# A nanobody against a DUF6484 domain protein

The target is a DUF6484 domain-containing protein from Burkholderiales. Its site is a largely nonpolar strand surface, bordered by loops, a short helix and several glutamates.

Target sequence: MVIGELLAIAEEGHTPLVRHAAQEGTAALAAQTLVDLHEPHIGCRVALMFEDADPQRPVIIGVLHEGGVAPSSTAVGNVEVDVDGERLIVSAREQLVLRCGSASITLTKAGKVLIKGTYVSSRSSGANRITGGSVQLN

Starting nanobody: QVQLQESGGGLVQAGGSLRLSCAASGSISSKSARGWYRQAPGKQREFVAISSGKQTYYAGSVKGRFTISRDNAKNTVYLQMNSLEPEDTAVYYCNVFKDRTQYWGQGTQVTVSA

Structure prediction before any mutation:
Amino acid sequence: MVIGELLAIAEEGHTPLVRHAAQEGTAALAAQTLVDLHEPHIGCRVALMFEDADPQRPVIIGVLHEGGVAPSSTAVGNVEVDVDGERLIVSAREQLVLRCGSASITLTKAGKVLIKGTYVSSRSSGANRITGGSVQLN
Amino acid sequence: QVQLQESGGGLVQAGGSLRLSCAASGSISSKSARGWYRQAPGKQREFVAISSGKQTYYAGSVKGRFTISRDNAKNTVYLQMNSLEPEDTAVYYCNVFKDRTQYWGQGTQVTVSA
């Protein structure tokens, strides 16, 4: 493992360019990366491994933290999106609201599901079940 | 193929300014990485500045004094060097990274007298 420097992210964000002490020559090298890289990472030191032990073929395996604790994502009403290949999970700490004009679907921490609009349609080719402690139809 | 030609080097007193130019012949994208390196006598070539898209990055020794910029219509990249110090004396090289290939210019001499 060698510590290098991230100089730029070229080719529309697809190609990190690095420099390290073990490379041949002095020009920035194209690297592959195992980690997401963004503009704030430019100028950070990076941990490098090499394909086929070739110092001209660096792979970025990590970014060295240069000054601080990552902000807590749980301090406020953050929205989290999880994708595990089978599901998309969208979470919020207090409320999740899908809104378009006067139509909305609201999920609350307390367990309420509120569907509101000037026109609501529920349709299925199989069973369409409505159950609860009570059901009120107007 | 890309060919690069630097210009604008010369002799300047400490505290002075110079602007280097690097004209490219051949096709390069406005998003290709373009940079400047320098080599003082008896030393390895060192990174000075790089520009890619909207991003720029500078070596710590020149940050705040040097500015990289480009004129895409002229296919030219510039290095504005202010507050020059004798330690900035070197041959300055233009570099382009395109299609995983490095292209270099011939270099231009910058000499800063005390």
């Amino acid at each position: 493992m060698v510590i290098g420097e991230l100089l730029a992210i070229a080719e529309e964000g697809h190609t990190p360019l690095v420099r390290h002490a073990a490379q041949e020559g002095t020009a920035a090298l194209a690297a592959q990366t195992l980690v997401d890289l963004h503009e704030p990472h430019i100028g950070c030191r990076v941990a490098l491994m090499f394909e086929d032990a070739d110092p001209q073929r660096p792979v970025i395996i990590g970014v060295l933290h240069e000054g601080g604790v990552a902000p807590s994502s749980t301090a406020v009403g953050n929205v989290e999106v999880d994708v595990d290949g089978e599901r998309l999970i969208v979470s919020a700490r207090e409320q999740l609201v899908l809104r378009c004009g006067s139509a909305s679907i609201t999920l609350t921490k307390a367990g309420k599901v509120l569907i509101k609009g000037t026109y609501v349609s529920s349709r299925s080719s199989g069973a369409n079940r409505i159950t609860g402690g009570s059901v009120q139809l107007n | 193929q890309v060919q690069l030609q630097e210009s604008g080097g010369g002799l300047v007193q400490a505290g002075g300014s110079l602007r280097l130019s690097c004209a490219a012949s051949g096709s390069i994208s406005s998003k290709s990485a373009r940079g400047w390196y320098r080599q003082a006598p008896g030393k390895q070539r060192e990174f000075v500045a790089i520009s890619s898209g909207k991003q720029t990055y500078y070596a710590g020794s020149v940050k705040g004094r040097f500015t990289i910029s480009r004129d895409n219509a002229k296919n030219t990249v510039y290095l504005q060097m202010n507050s020059l110090e004798p330690e900035d004396t070197a041959v300055y090289y233009c570099n382009v990274f395109k299609d995983r290939t490095q292209y270099w210019g011939q270099g231009t001499q910058v000499t800063v007298s005390a």

All structures here are modeled, and every effect on binding is a prediction drawn from them. Numbering is sequential along each chain, not by an antibody scheme. Substitutions are always in the binder, and each candidate is compared with the template, the best design so far.

## The CDR loops over the target's strands

The first candidate changes alanine 33 to proline and lysine 54 to glycine. Ala33 in CDR1 grazes the target's Ala10 and Leu17, while Lys54 in CDR2 has no steady partner. With both substitutions, recognition is predicted to deteriorate. No reliable pose emerges to explain why, and the starting design remains the template.

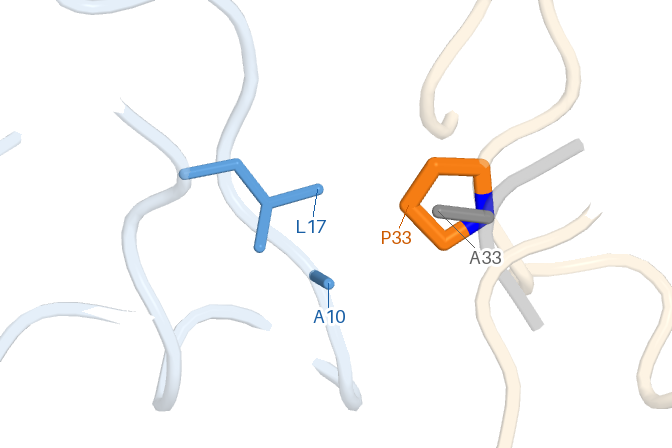
Alanine 33 to proline near Ala10 and Leu17, with the old side chain gray, the new one orange and target residues blue. In every panel, a dashed line is a polar contact in that particular model; the text counts only contacts that most of the models share.

Next come serine 52 to tryptophan and arginine 100 to lysine. Ser52 in CDR2 brushes target residues Ala8 through Glu11, and Arg100 in CDR3 skims Glu11 and Ala30. Predicted affinity decreases. The placement is uncertain, though the bulky indole may lack room beside the strand.

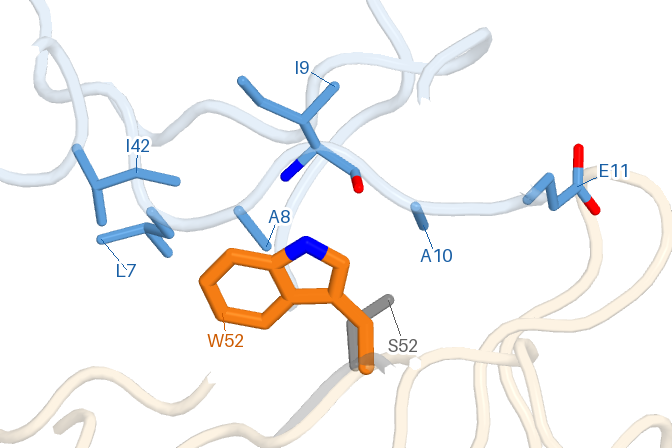
Serine 52 to tryptophan beside target residues Leu7 through Glu11 and Ile42.

Another candidate combines isoleucine 50 to glutamate, serine 52 to alanine and arginine 100 to threonine. Ile50 in CDR2 rests on the target's Leu7 and Ala8, while the other two touch only lightly. This variant is predicted to be less able to bind. It has no dependable pose, but burying a carboxylate against nonpolar side chains is a plausible cost.

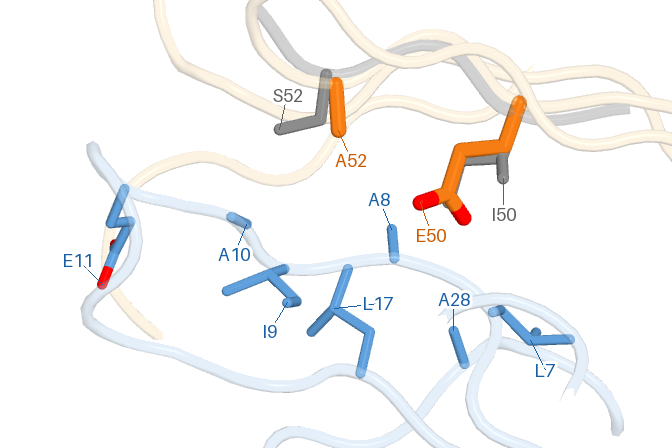
Isoleucine 50 to glutamate and serine 52 to alanine, overlaid on the earlier pose near target Leu7 through Glu11.

Consider serine 52 to glutamine with glutamine 55 to arginine. Ser52 sits at the strand's edge, and Gln55 in CDR2 lies against the target's Glu39 and Ile42. Computed affinity is lowered. Without a trustworthy complex, the two effects cannot be separated.

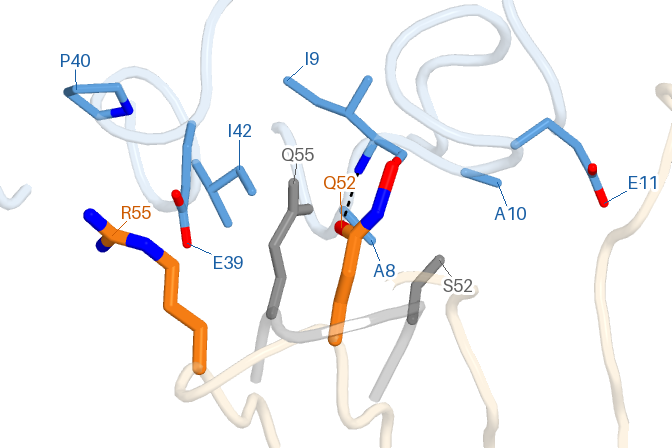
Serine 52 to glutamine and glutamine 55 to arginine near target Ala8 through Glu11, Glu39 and Ile42.

Should the same pair change instead by serine 52 to tryptophan and glutamine 55 to alanine, recognition is expected to deteriorate. The binder again finds no clear position. Every replacement of Ser52, large or small, accompanies a loss, though none is made alone.

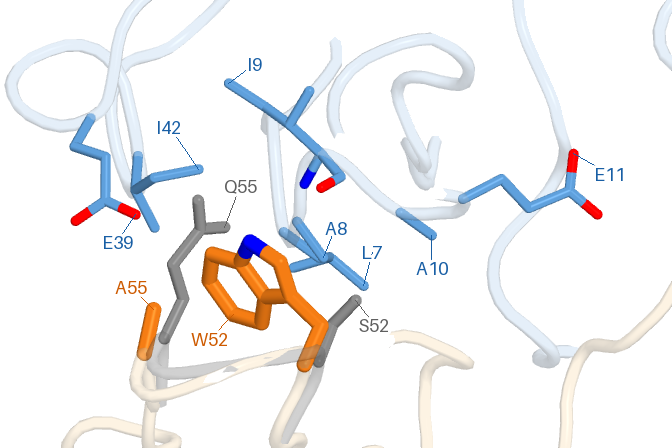
Serine 52 to tryptophan and glutamine 55 to alanine near target Leu7 through Glu11, Glu39 and Ile42.

Alanine 33 to proline now appears by itself, at the light contact with the target's Ala10 and Leu17. Modeled affinity decreases. The pose is unresolved, so contacts offer no reason, but on this template proline alone suffices for the loss.

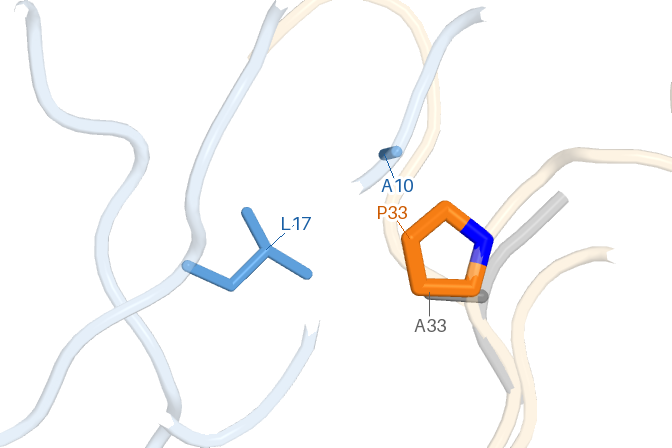
Alanine 33 to proline beside the target's Ala10 and Leu17.

The next candidate joins alanine 33 to proline with serine 32 to threonine and arginine 100 to tyrosine. Ser32 has no lasting contact, and the others are marginal. The variant is predicted to bind less well, with no settled pose. The added substitutions apparently do not offset the proline, and the template is unchanged.

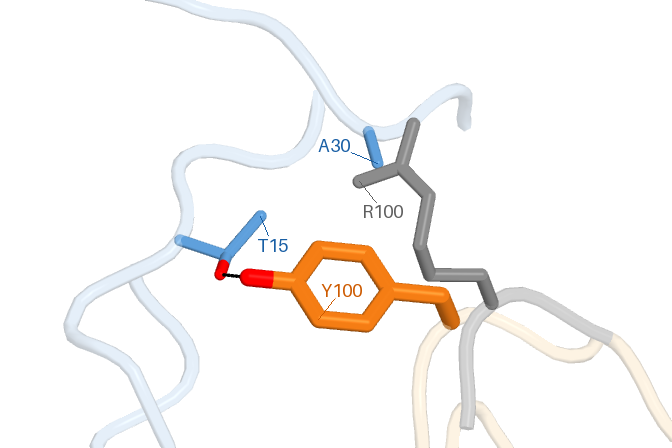
Arginine 100 to tyrosine near the target's Thr15 and Ala30.

## The helix, the Ala27 loop and the nonpolar center

Consider glutamine 55 to arginine with glutamine 102 to histidine. Gln55 meets the target's Glu39 and Ile42, while Gln102 in CDR3 leans on Ala27 and hydrogen-bonds to the Ala28 backbone. Predicted affinity is raised, and this becomes the template. Arg55 keeps its packing and adds a salt bridge to Glu39. His102 retains the hydrogen bond and also packs against Ala28. Either could help, and since Arg55 also appears in an earlier loss, its value may depend on its companions.

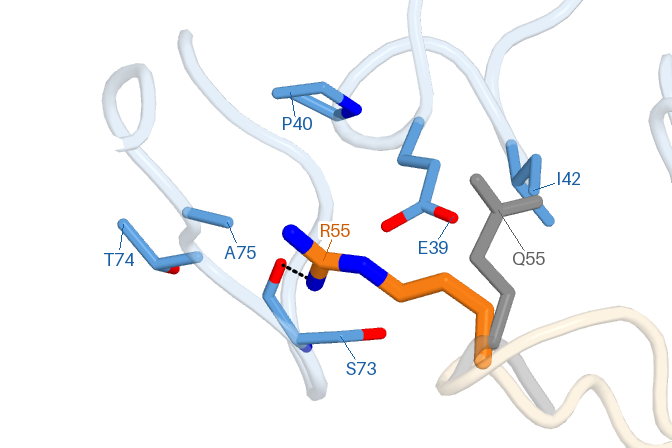
Glutamine 55 to arginine near target Glu39, Pro40 and Ile42, with the old binder overlaid on the new pose.

The following candidate carries alanine 33 to proline, arginine 55 to serine and phenylalanine 97 to tyrosine. Ala33 still grazes the target, Arg55 holds the salt bridge, and Phe97 in CDR3 covers the target's Ala10, Glu11, Thr15 and Leu17. Recognition is predicted to improve, and all three carry forward. Pro33 nestles against Ala8, Ala10 and Leu17, Tyr97 keeps Ala10 and Leu17, and Ser55 hydrogen-bonds to Glu39. The proline ring plausibly fills out the nonpolar patch, but given its earlier losses, any benefit seems to require this altered setting.

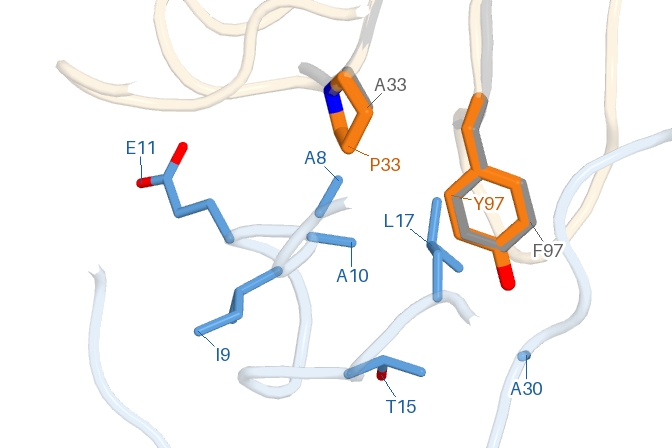
Phenylalanine 97 to tyrosine and alanine 33 to proline around the target's Ala8, Ala10 and Leu17.

Isoleucine 50 to phenylalanine alters only the residue resting on the target's Leu7 and Ala8. Computed affinity increases, and the template takes the substitution. Phe50 now spans Leu7 and Ala28, and the binder's framework Gln44 meets the target's Thr26. The larger ring probably fills the space between strand and loop better.

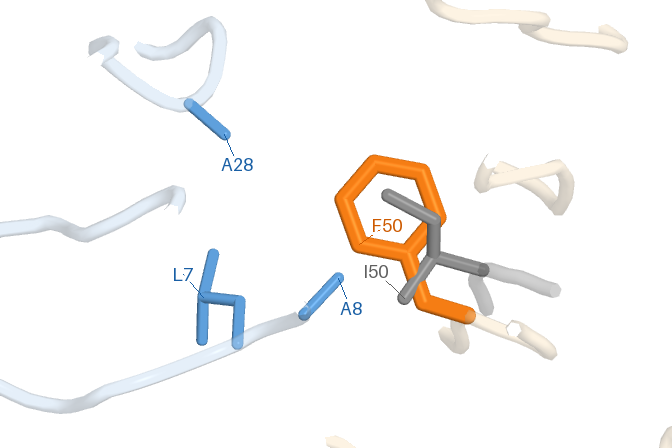
Isoleucine 50 to phenylalanine among the target's Leu7, Ala8 and Ala28.

## The CDR2 flank and the Glu11 loop

Lysine 54 to glycine returns, paired with tyrosine 58 to serine. Lys54 now just reaches the target's Glu39, and Tyr58 has no steady contact. The variant is predicted to be about as able to bind, so the template stays. The Gly54 backbone hydrogen-bonds to Glu39 and Ser58 remains unengaged, suggesting that neither original side chain contributes much.

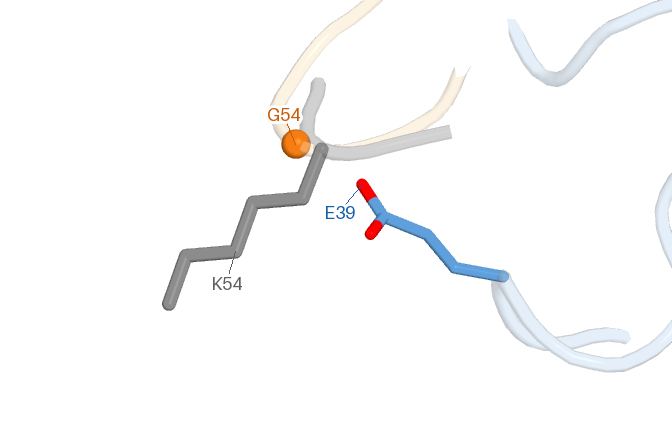
Lysine 54 to glycine beside the target's Glu39.

Consider isoleucine 28 to leucine, serine 32 to threonine, serine 55 to arginine and tyrosine 58 to serine. Ser55 hydrogen-bonds to the target's Glu39, Ser32 brushes Glu12, and the others lack stable contacts. Modeled affinity is raised, and all four enter the template. Arg55 stretches along Glu39, Pro40 and Ile42, this time without a salt bridge, while the other new residues make no steady contact. The binder's Ser29 gains a hydrogen bond to Glu12, and its Asp99 backbone gains one to Glu11. Broader packing at the helix may help, although indirect effects on loop shape could too.

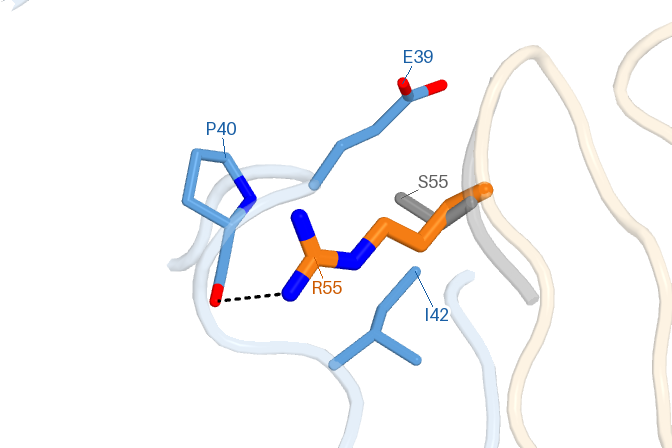
Serine 55 to arginine against the target's Glu39, Pro40 and Ile42.

Next are serine 29 to lysine, arginine 55 to asparagine, tyrosine 97 to methionine and aspartate 99 to arginine. Ser29 bonds to the target's Glu12, Arg55 covers the helix, and Tyr97 sits on Ala10 and Leu17. Asp99 bonds to Glu11 through its backbone, despite their like charges. Recognition is predicted to deteriorate sharply, and the candidate is dropped. No credible pose remains, so any attraction from the new positive charges seems outweighed, perhaps by lost packing.

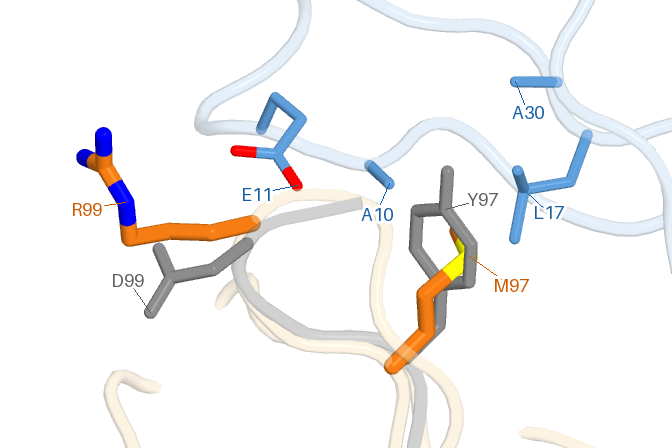
Tyrosine 97 to methionine and aspartate 99 to arginine, overlaid on the earlier pose near target Ala10, Glu11 and Leu17.

## The aromatic contacts

Phenylalanine 50 to tyrosine adds a hydroxyl to a ring that now lies on the target's Leu7 and Ala8. Predicted affinity is roughly maintained, and the template keeps phenylalanine. Tyr50 holds both contacts and reaches Ala28, while the hydrogen bonds from binder Ser29 and Asp99 disappear. The ring itself is probably what matters.

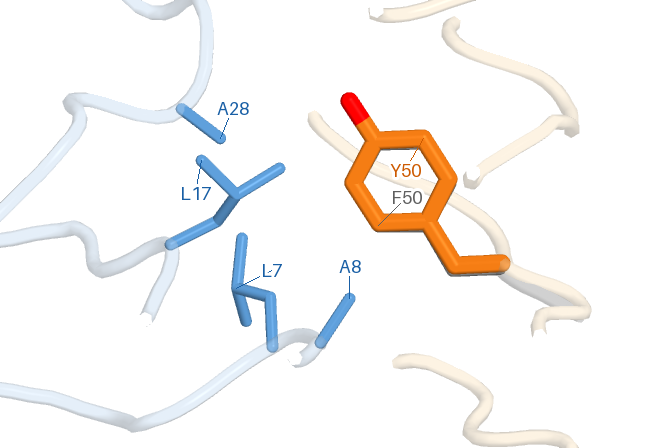
Phenylalanine 50 to tyrosine among the target's Leu7, Ala8, Leu17 and Ala28.

Another candidate makes tyrosine 97 to serine and arginine 100 to lysine. Tyr97 covers the target's Ala10 and Leu17, and the Arg100 backbone bonds to Glu11. This variant is predicted to be far less able to bind and is set aside. Its placement is unclear, but lysine preserves the charge, making the lost ring the likelier cause, as may also hold for Met97.

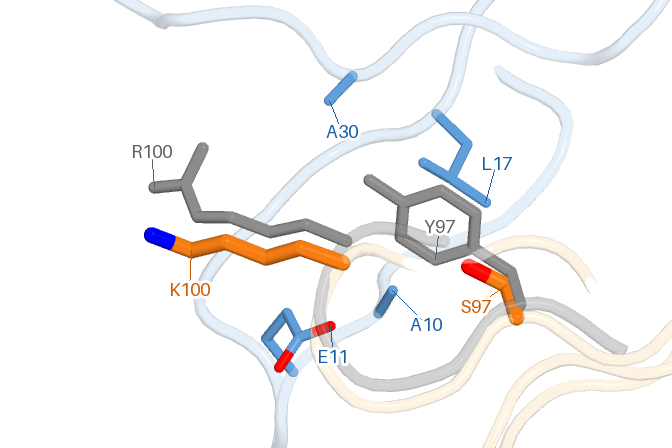
Tyrosine 97 to serine and arginine 100 to lysine, overlaid on the earlier pose near target Ala10, Glu11 and Leu17.

Consider arginine 55 to phenylalanine, tyrosine 57 to leucine and histidine 102 to asparagine. Arg55 lies along the target's helix and Ile42, and His102 sits on Ala27 and Ala28. Tyr57 in CDR2 hydrogen-bonds to Glu5 and packs against it, Leu7, Ile42 and Gly43. Computed affinity is greatly lowered. Phe55 loses Ile42, Leu57 loses Glu5, and Asn102 keeps its hydrogen bond but no longer packs on Ala28. Some contacts with the Glu11 loop also vanish. These losses may add up, with no single substitution separable as the cause.

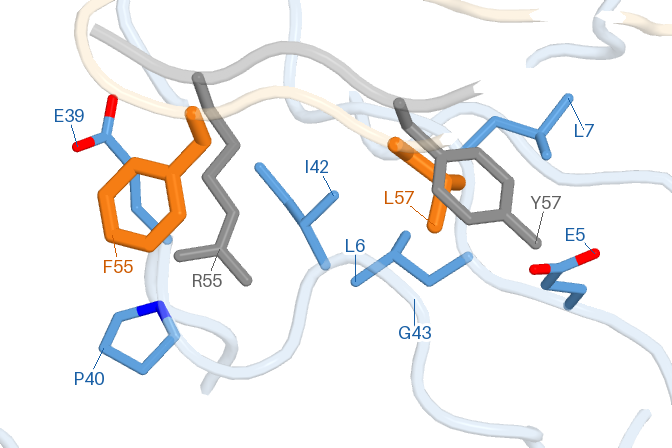
Tyrosine 57 to leucine and arginine 55 to phenylalanine near the target's Glu5, Leu7, Glu39 and Ile42.

## The whole interface

The best design is the last template, carrying Leu28, Thr32, Pro33, Phe50, Arg55, Ser58, Tyr97 and His102. It is predicted to bind far better than the start, with a confidently modeled interface.

Final nanobody: QVQLQESGGGLVQAGGSLRLSCAASGSLSSKTPRGWYRQAPGKQREFVAFSSGKRTYSAGSVKGRFTISRDNAKNTVYLQMNSLEPEDTAVYYCNVYKDRTHYWGQGTQVTVSA

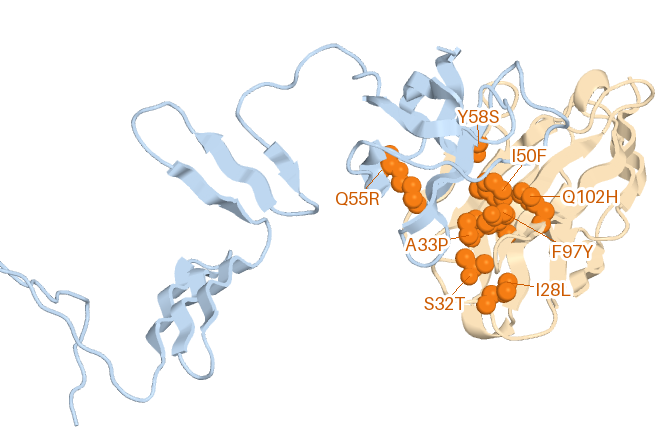
The final complex, with the target pale blue, the binder pale orange and side chains differing from the start as orange spheres.

The predictions favor aromatic cover for the target's nonpolar strands. Binder position 50 suits phenylalanine or tyrosine over Leu7, the best isolated lesson here. Position 97 appears to need a ring over Ala10 and Leu17, with Pro33 fitting alongside only in the later templates.

At the rim, the models favor Tyr57 reaching the target's Glu5 and His102 against Ala27 and Ala28. Position 55 suits a polar residue facing Glu39, with arginine in the best design. The binder's framework Tyr37, Phe47 and Trp104 provide further packing, while positions 54 and 58 look tolerant.

Predicted losses accompany a charge at 50, a nonaromatic residue at 97, leucine at 57 and any replacement of Ser52. Each is seen only in combination, so these cautions remain tentative.